Target, the immunity protein CdiI from bacteria: MNMEEILNPVEIAIDNEDSDDGFFSVGFILNFDVDQVPHNIGLCRDAYENPDSIYVEPDDQIYGFRTRNASFTVNELILTISLHDENKFYWDGSKSVRIKLDPKKKDDAVACLRRIFDLQP
Starting binder, a nanobody: QVQLVESGGGSVQAGGSLRLSCAASGKTDDISSMGWFRQAPGKEREGVAALIRVVGFTYYADSVKGRFTVSLDNAKNTVYLQMNSLKPEDTALYYCAARTRESFPLLEPGRYEYWGQGTQVTVSA

Backbone model:
């Protein structure tokens, strides 16, 4: 994978309900062919059980990791997720991914990402 | 409220096939995802396969990839699990589960709101 490549999701799943469980997630389905790498990237935070970390799952749970030090930025429709700890994406060792957001879902995705990345010690 | 009823379990020899069914009733229009989970004696419940209903995205545990297929019949509100090339390691109580929100990870049991009672699958050597 080229580290400058922008990933184009075929679907963005957003779970940002104000529920009693305090769970927030954003999932990017990149390819329906699960033999493709990457084919999906999920991020979630359990604000009640693990408020100080983000769980990131690229493709499969065997590649999943928790991070306490990550950030995101959005420029126009391009989301960049950056890892600032020892973690890296398994396919090329990169510390960041760039994802094009659907204009219709951008605001909802960003709102959910703010909750996911709002880490509490 | 959603109710889920599994069927199709049974005993087969290794290499055989079974097809599980899960009929959903109640407020089924609220269902966003459905999946199959299993629990062997003395082990934790684990995800097997899941489907996001609206887009038809399917996801499989590595241990069943290529052997199991999840599908949905929207007209019957019924999800299926076609299990081929069964192994003794597949022996477990199989549960259907459903949830009303699209959420990741897809195979996390704690994100599923509704559960069936389970159907037993036994695979002999």
């Amino acid at each position: 994978m080229n580290m400058e490549e922008i990933l184009n999701p075929v679907e963005i799943a957003i779970d940002n309900e104000d529920s009693d469980d305090g769970f927030f997630s954003v999932g990017f389905i990149l390819n329906f062919d699960v033999d493709q790498v990457p084919h999906n990237i999920g991020l979630c935070r359990d604000a009640y059980e693990n408020p100080d970390s983000i769980y990131v799952e690229p493709d499969d749970q065997i590649y999943g990791f928790r991070t306490r030090n990550a950030s995101f930025t959005v420029n126009e429709l391009i989301l960049t997720i950056s890892l600032h700890d020892e973690n890296k994406f398994y396919w090329d060792g990169s510390k960041s991914v760039r994802i094009k957001l659907d204009p219709k879902k951008k605001d909802d995705a960003v709102a959910c990402l703010r909750r996911i990345f709002d880490l509490q010690p | 409220q959603v109710q889920l009823v599994e069927s199709g379990g049974g005993s087969v020899q290794a290499g055989g096939s079974l097809r599980l069914s899960c009929a959903a009733s109640g407020k089924t229009d609220d269902i966003s995802s459905m999946g199959w989970f299993r629990q062997a004696p003395g082990k934790e419940r684990e995800g097997v396969a899941a489907l996001i209903r609206v887009v038809g995205f399917t996801y499989y545990a590595d241990s069943v990839k290529g052997r199991f297929t999840v599908s949905l019949d929207n007209a019957k509100n019924t999800v299926y699990l076609q299990m081929n090339s069964l192994k003794p390691e597949d022996t477990a109580l199989y549960y259907c589960a459903a949830r009303t929100r699209e959420s990741f990870p897809l195979l996390e049991p704690g994100r599923y709101e509704y559960w069936g009672q389970g159907t037993q699958v036994t695979v002999s050597a």

CdiI proteins protect bacteria from toxins delivered by neighboring cells. The site here is a sheet surface with loops and a short helix beside it. Small and greasy strand residues (A13, F23, G27, I29, G42, C44) lie among many acids (E11, D15, E17, D21, E57, D59, D60). The starting nanobody reaches it mainly with CDR3: F104 packs on A13, G27 and G42, while R101 and R111 form salt bridges with acids. V55 and F57 of CDR2 pack around F32. Nothing has been tested at the bench: the structures and the verdicts on binding are all computed.

Each step changes the template, the best design so far. A mutation joins the template only if the variant is predicted to be better.

Step 1: R99N

Q: R99 is in CDR3 and has no steady contact with the target. Hypothetically, would R99N make this binder worse at binding the target or better?

A: Much worse, by prediction, so the template stays as it is. The model finds no placement of the variant it can trust, so there are no new contacts to read. The old ones don't explain the loss either, since R99 was not touching the target.

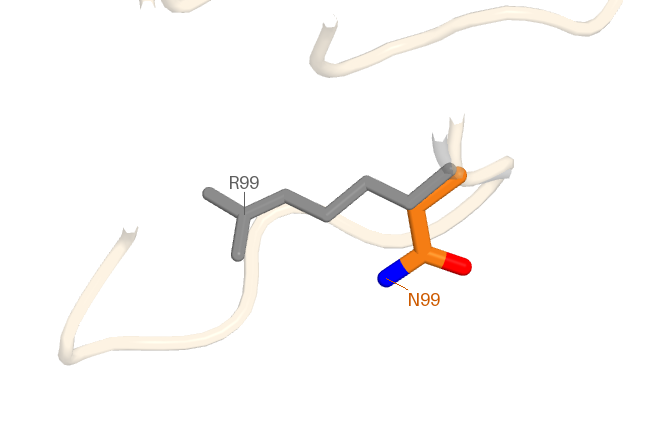
R99N in close-up, with the old side chain gray and the new one orange; no target residue, which would be blue, is close enough to be drawn. Throughout, dashed lines are the polar contacts of just the one model drawn; some don't hold up in repeat predictions, and the text doesn't count them.

Step 2: R111I

Q: R111, in CDR3, makes a salt bridge with the target's D21 and packs on its F23. Would R111I likely compromise the hold of the binder on the target?

A: Yes, the predicted hold is badly compromised, and the template is unchanged. The model cannot settle where the variant sits. Isoleucine could still pack on F23, but it has no charge to pair with D21, which is probably what matters.

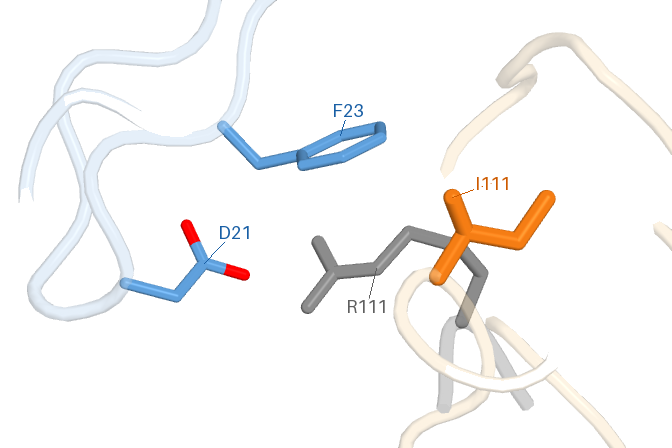
R111I in close-up, with the target's D21 and F23.

Step 3: V55I

Q: V55, in CDR2, packs on the target's E11 and F32. Would one anticipate the V55I variant to bind the target less well than the template?

A: No, comparable binding is predicted, and the template keeps V55. I55 packs on the same two residues. Elsewhere Y59 and Y60 gain contacts, while R101 loses a hydrogen bond to S19. Both side chains are greasy and close in size, which likely explains the small effect.

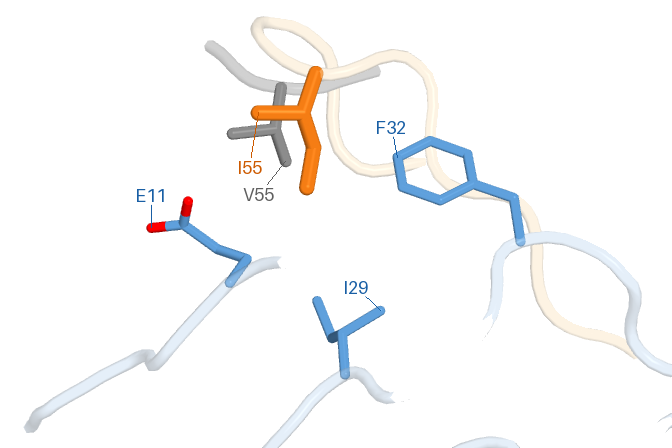
V55I in close-up, with the target's E11, I29 and F32.

Step 4: R111S

Q: R111 is still in the template, paired with the target's D21 and packed on F23. Is the R111S variant a stronger binder than the template?

A: No, it is predicted to be far weaker, and R111 stays. Again no trustworthy placement emerges. Serine is small and polar where isoleucine is greasy, but both lack the positive charge, so the shared failure suggests that the charge facing D21 is needed.

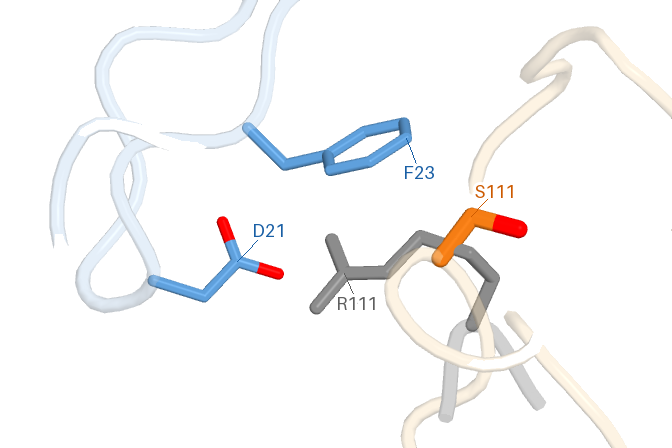
R111S in close-up, with the target's D21 and F23.

Step 5: E108M

Q: E108, in CDR3, has no steady contact with the target. I was wondering whether you might tell me if the E108M change makes this binder a weaker binder of the target.

A: Not weaker; stronger, in fact, according to the model. E108M joins the template. M108 now packs on the target's F23. F57 and D62 also gain contacts, though R101 loses its salt bridge with D21 and S103 its hydrogen bond to D15. A likely reason is that a greasy side chain suits F23 better than a charged one.

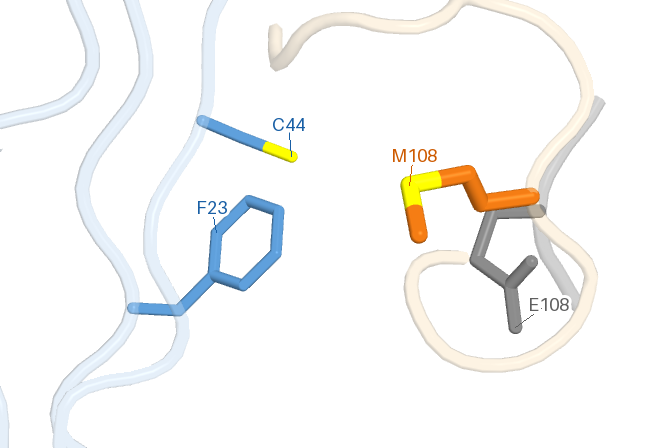
E108M in close-up, with the target's F23 and C44.

Step 6: G56S

Q: G56, in CDR2, lightly brushes the target's F32. Hypothetically, would G56S make this binder worse at binding the target or better?

A: Worse, by prediction, so G56 stays. S56 has no steady contact. Around it, V55 comes off F32, F57 comes off V34, and K65 loses a hydrogen bond to the backbone of V34; S103 gains hydrogen bonds to D15 and S25. Perhaps even a small added side chain disturbs the packing here.

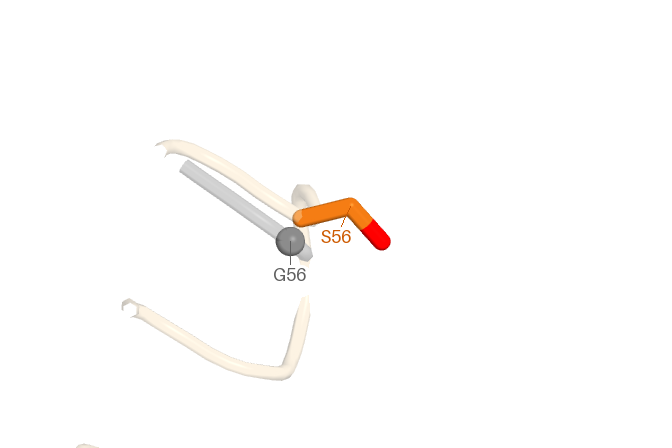
G56S in close-up, with no target residue close enough to be drawn.

Step 7: L107Y

Q: L107, in CDR3, has no steady contact with the target. Would L107Y likely compromise the hold of the binder on the target?

A: Unlikely; the hold is predicted to tighten, and L107Y joins the template. Y107 packs on the target's E57, D60 and Q61, and its backbone hydrogen-bonds to E57. In exchange, Y59 loses its contacts with D59. Tyrosine's larger, partly polar ring probably suits this polar edge better than leucine does.

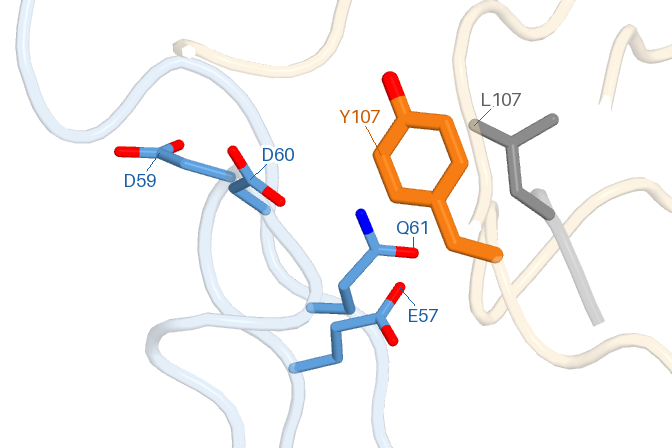
L107Y in close-up, with the target's E57, D59, D60 and Q61.

Step 8: Y107H

Q: Y107 now packs on the target's E57, D60 and Q61, with a backbone hydrogen bond to E57. Would one anticipate the Y107H variant to bind the target less well than the template?

A: Yes, weaker binding is predicted, and Y107 stays. H107 hydrogen-bonds to E57 and Q61 and packs on both, but no longer packs on D60. Nearby, F57 loses V34 and P105 loses C44. Histidine's smaller ring may simply cover less of the surface.

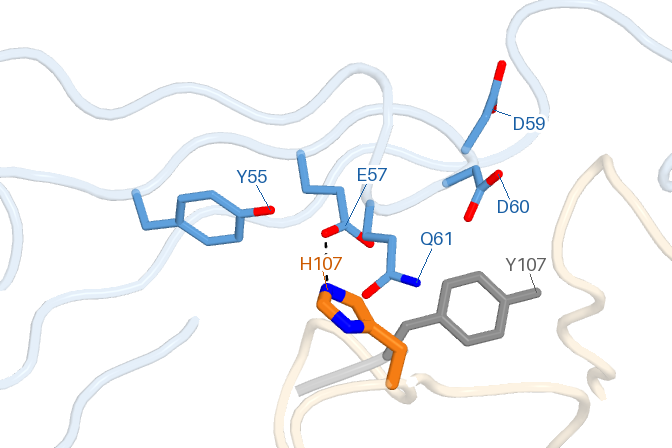
Y107H in close-up, with the target's Y55, E57, D59, D60 and Q61.

Step 9: L106Y

Q: L106, in CDR3, meets the target through a backbone hydrogen bond to E57. Is the L106Y variant a stronger binder than the template?

A: No, it is predicted to be far weaker, and L106 stays. Y106 only grazes N40. F104 picks up C44 and E57, but G47 loses its hydrogen bond to Q61, and D62 loses those to D60 and Y63. The bulk of tyrosine probably fits poorly here, even though a tyrosine is favored next door at 107.

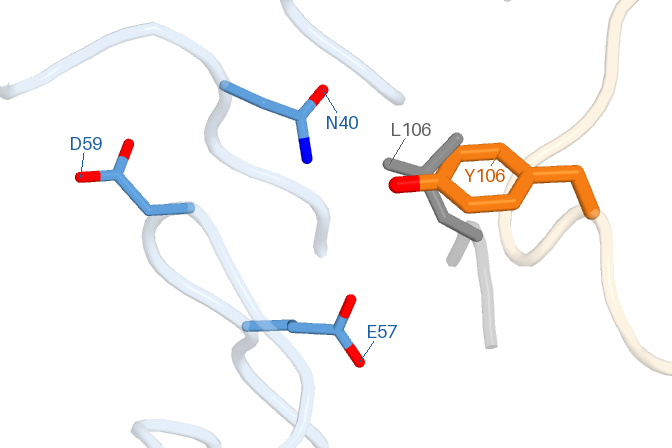
L106Y in close-up, with the target's N40, E57 and D59.

Step 10: E102L

Q: E102, in CDR3, packs on the target's A13 and D15. I was wondering whether you might tell me if the E102L change makes this binder a weaker binder of the target.

A: Yes, a weaker binder, the model predicts, so E102 stays. L102 keeps A13 but loses D15. That is only a partial explanation: removing a negative charge near an acid might have been expected to help.

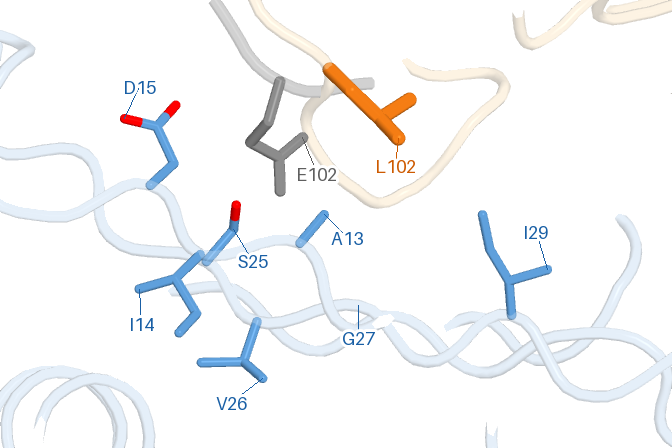
E102L in close-up, with the target's A13, I14, D15, S25, V26, G27 and I29.

Step 11: F57V

Q: F57, in CDR2, packs on the target's F32 and V34. Hypothetically, would F57V make this binder worse at binding the target or better?

A: Much worse, by prediction, and F57 stays. The model gives no reliable placement for the variant. Valine is greasy too, so the likely loss is size and the aromatic ring.

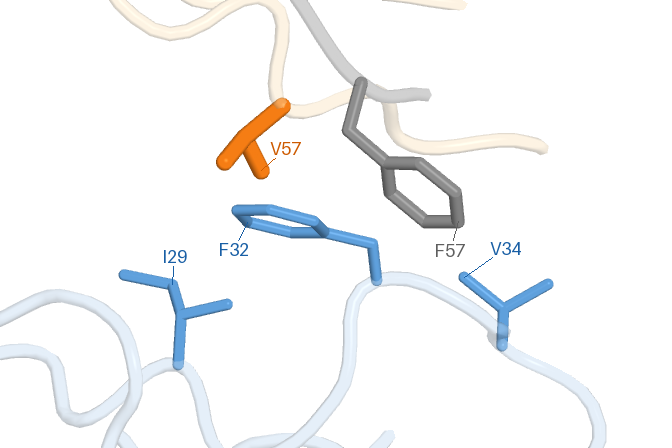
F57V in close-up, with the target's I29, F32 and V34.

Step 12: Y59P

Q: Y59, in CDR2, hydrogen-bonds to the backbone of the target's N31 and H39 and packs on V34, H39 and N40. Would Y59P likely compromise the hold of the binder on the target?

A: Unlikely; the hold is predicted to tighten, and Y59P joins the template. Yet P59 only skims V34, H39 and N40, and the hydrogen bonds are gone. F57 trades V34 for H39. The contacts do not explain this gain.

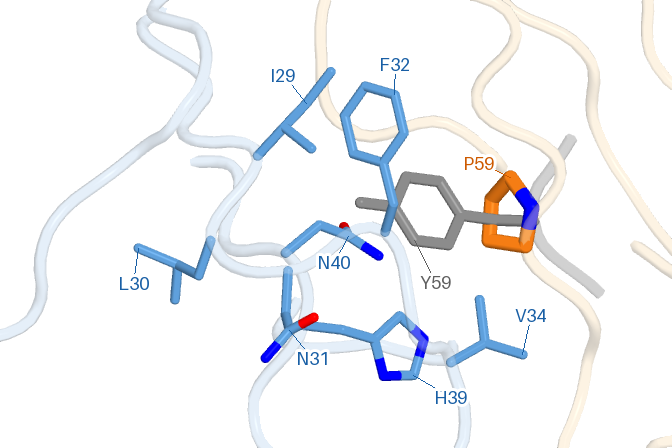
Y59P in close-up, with the target's I29, L30, N31, F32, V34, H39 and N40.

Step 13: S103D

Q: S103, in CDR3, hydrogen-bonds to the target's D15 and S25. Would one anticipate the S103D variant to bind the target less well than the template?

A: No, comparable binding is predicted, and the template keeps S103. D103 sits close to D15, acid beside acid, but packs on D15 and F23. E102 comes off A13. Perhaps the new packing offsets the repulsion.

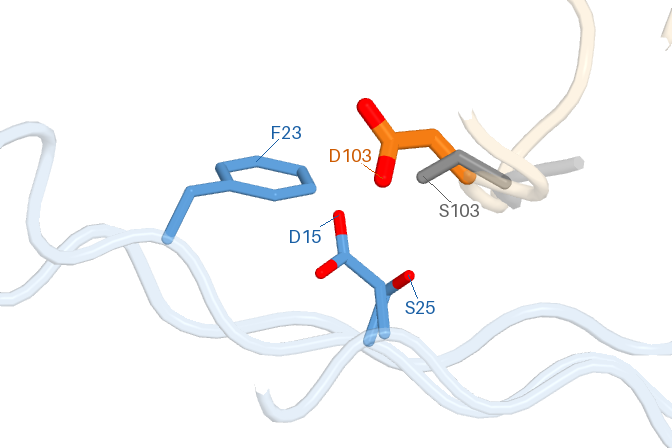
S103D in close-up, with the target's D15, F23 and S25.

Step 14: P105N

Q: P105, in CDR3, packs on the target's G42, C44, Y55 and E57. Is the P105N variant a stronger binder than the template?

A: No, it is predicted to be far weaker, and P105 stays. The variant has no dependable placement. Asparagine is polar, and probably a poor replacement for proline against this largely nonpolar patch.

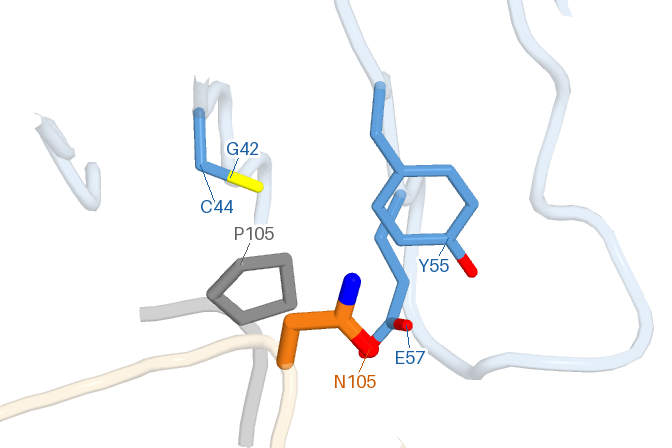
P105N in close-up, with the target's G42, C44, Y55 and E57.

Step 15: L106P

Q: L106 now only skims the target's N40 and E57. I was wondering whether you might tell me if the L106P change makes this binder a weaker binder of the target.

A: Not weaker, just equivalent, as far as the model can tell, and the template keeps L106. P106 skims the same two residues. Proline is compact and nonpolar, which may be why it is tolerated where tyrosine was not.

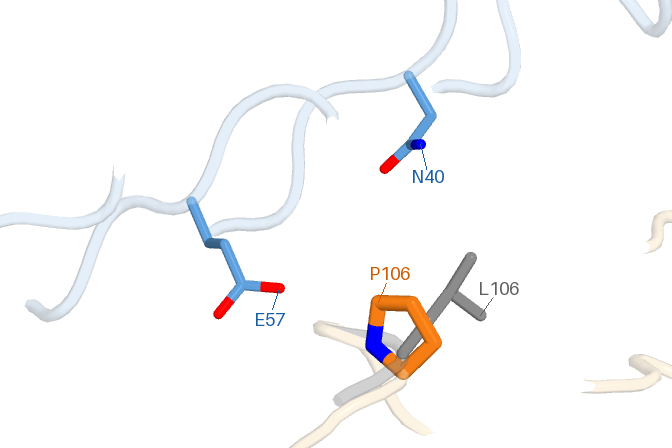
L106P in close-up, with the target's N40 and E57.

Step 16: F104T

Q: F104, in CDR3, packs on the target's A13, G27, I29, N40 and G42, with a backbone hydrogen bond to S25. Hypothetically, would F104T make this binder worse at binding the target or better?

A: Much worse, by prediction, and F104 stays. The model loses any clear placement. Threonine is smaller, more polar and has no ring, so it probably cannot fill the space phenylalanine does.

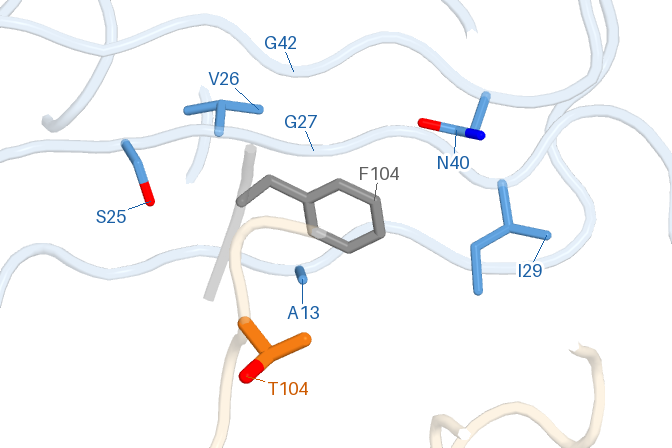
F104T in close-up, the variant laid onto the earlier design's pose, with the target's A13, S25, V26, G27, I29, N40 and G42.

Step 17: S103G

Q: S103 still hydrogen-bonds to the target's D15 and S25. Would S103G likely compromise the hold of the binder on the target?

A: Unlikely; the hold is predicted to stay about the same, and the template keeps S103. G103 just grazes A13, D15 and S25. V54 gains E11 and L106 a backbone hydrogen bond to E57, while P105 loses G42 and M108 loses C44. The hydrogen bonds of S103 seem to add little.

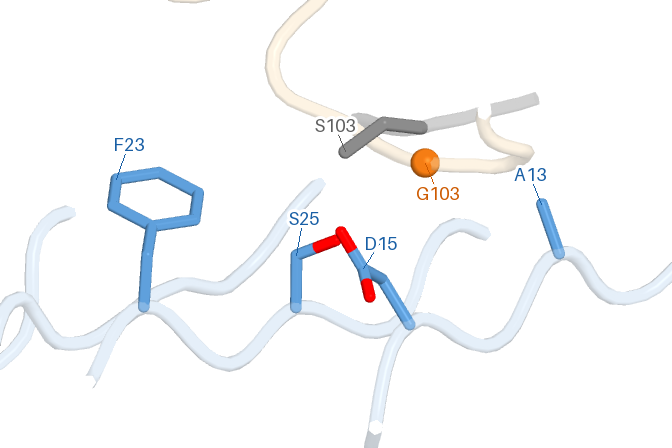
S103G in close-up, with the target's A13, D15, F23 and S25.

The overall best

The best design is the template after Step 12, carrying E108M, L107Y and Y59P. It is predicted to bind far better than the start: QVQLVESGGGSVQAGGSLRLSCAASGKTDDISSMGWFRQAPGKEREGVAALIRVVGFTPYADSVKGRFTVSLDNAKNTVYLQMNSLKPEDTALYYCAARTRESFPLYMPGRYEYWGQGTQVTVSA

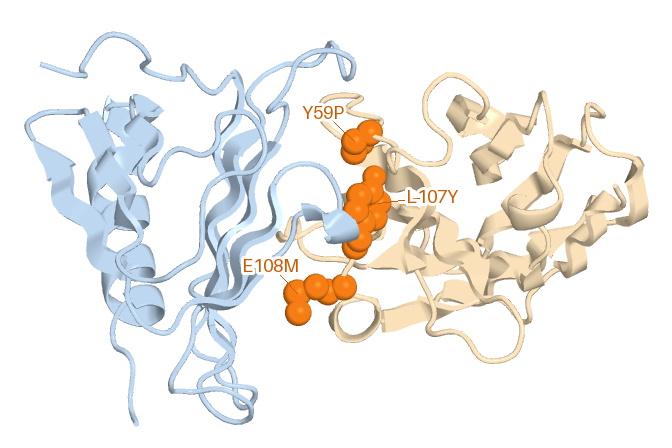
The whole final complex, target pale blue and binder pale orange, with the side chains that differ from the start as orange spheres.

What this target wants from a binder

Q: Which positions carry the interface, and what does each need?

A: The predictions favor a greasy CDR3 core on the strands. F104 needs a large aromatic side chain over A13, G27, I29 and G42, and P105 a nonpolar one against G42, C44 and Y55. At 108, methionine beside F23 is favored over glutamate. In CDR2, F57 needs its full aromatic bulk near F32, while 55 accepts valine or isoleucine.

The acids want a positive partner: R111 faces D21, and both uncharged replacements fail. R101 also pairs with D15 and D21, though it was never varied. At 107, tyrosine is favored over leucine and histidine beside E57, D60 and Q61.

Q: What is best avoided, and what stays open?

A: Avoid a side chain at 56, tyrosine at 106, and small or polar replacements at 57, 104 and 105. Position 103 is tolerant, taking serine, aspartate or glycine about equally well. Three results should be taken as observations without a clear reason: R99 and E102 are better kept, and proline is favored at 59.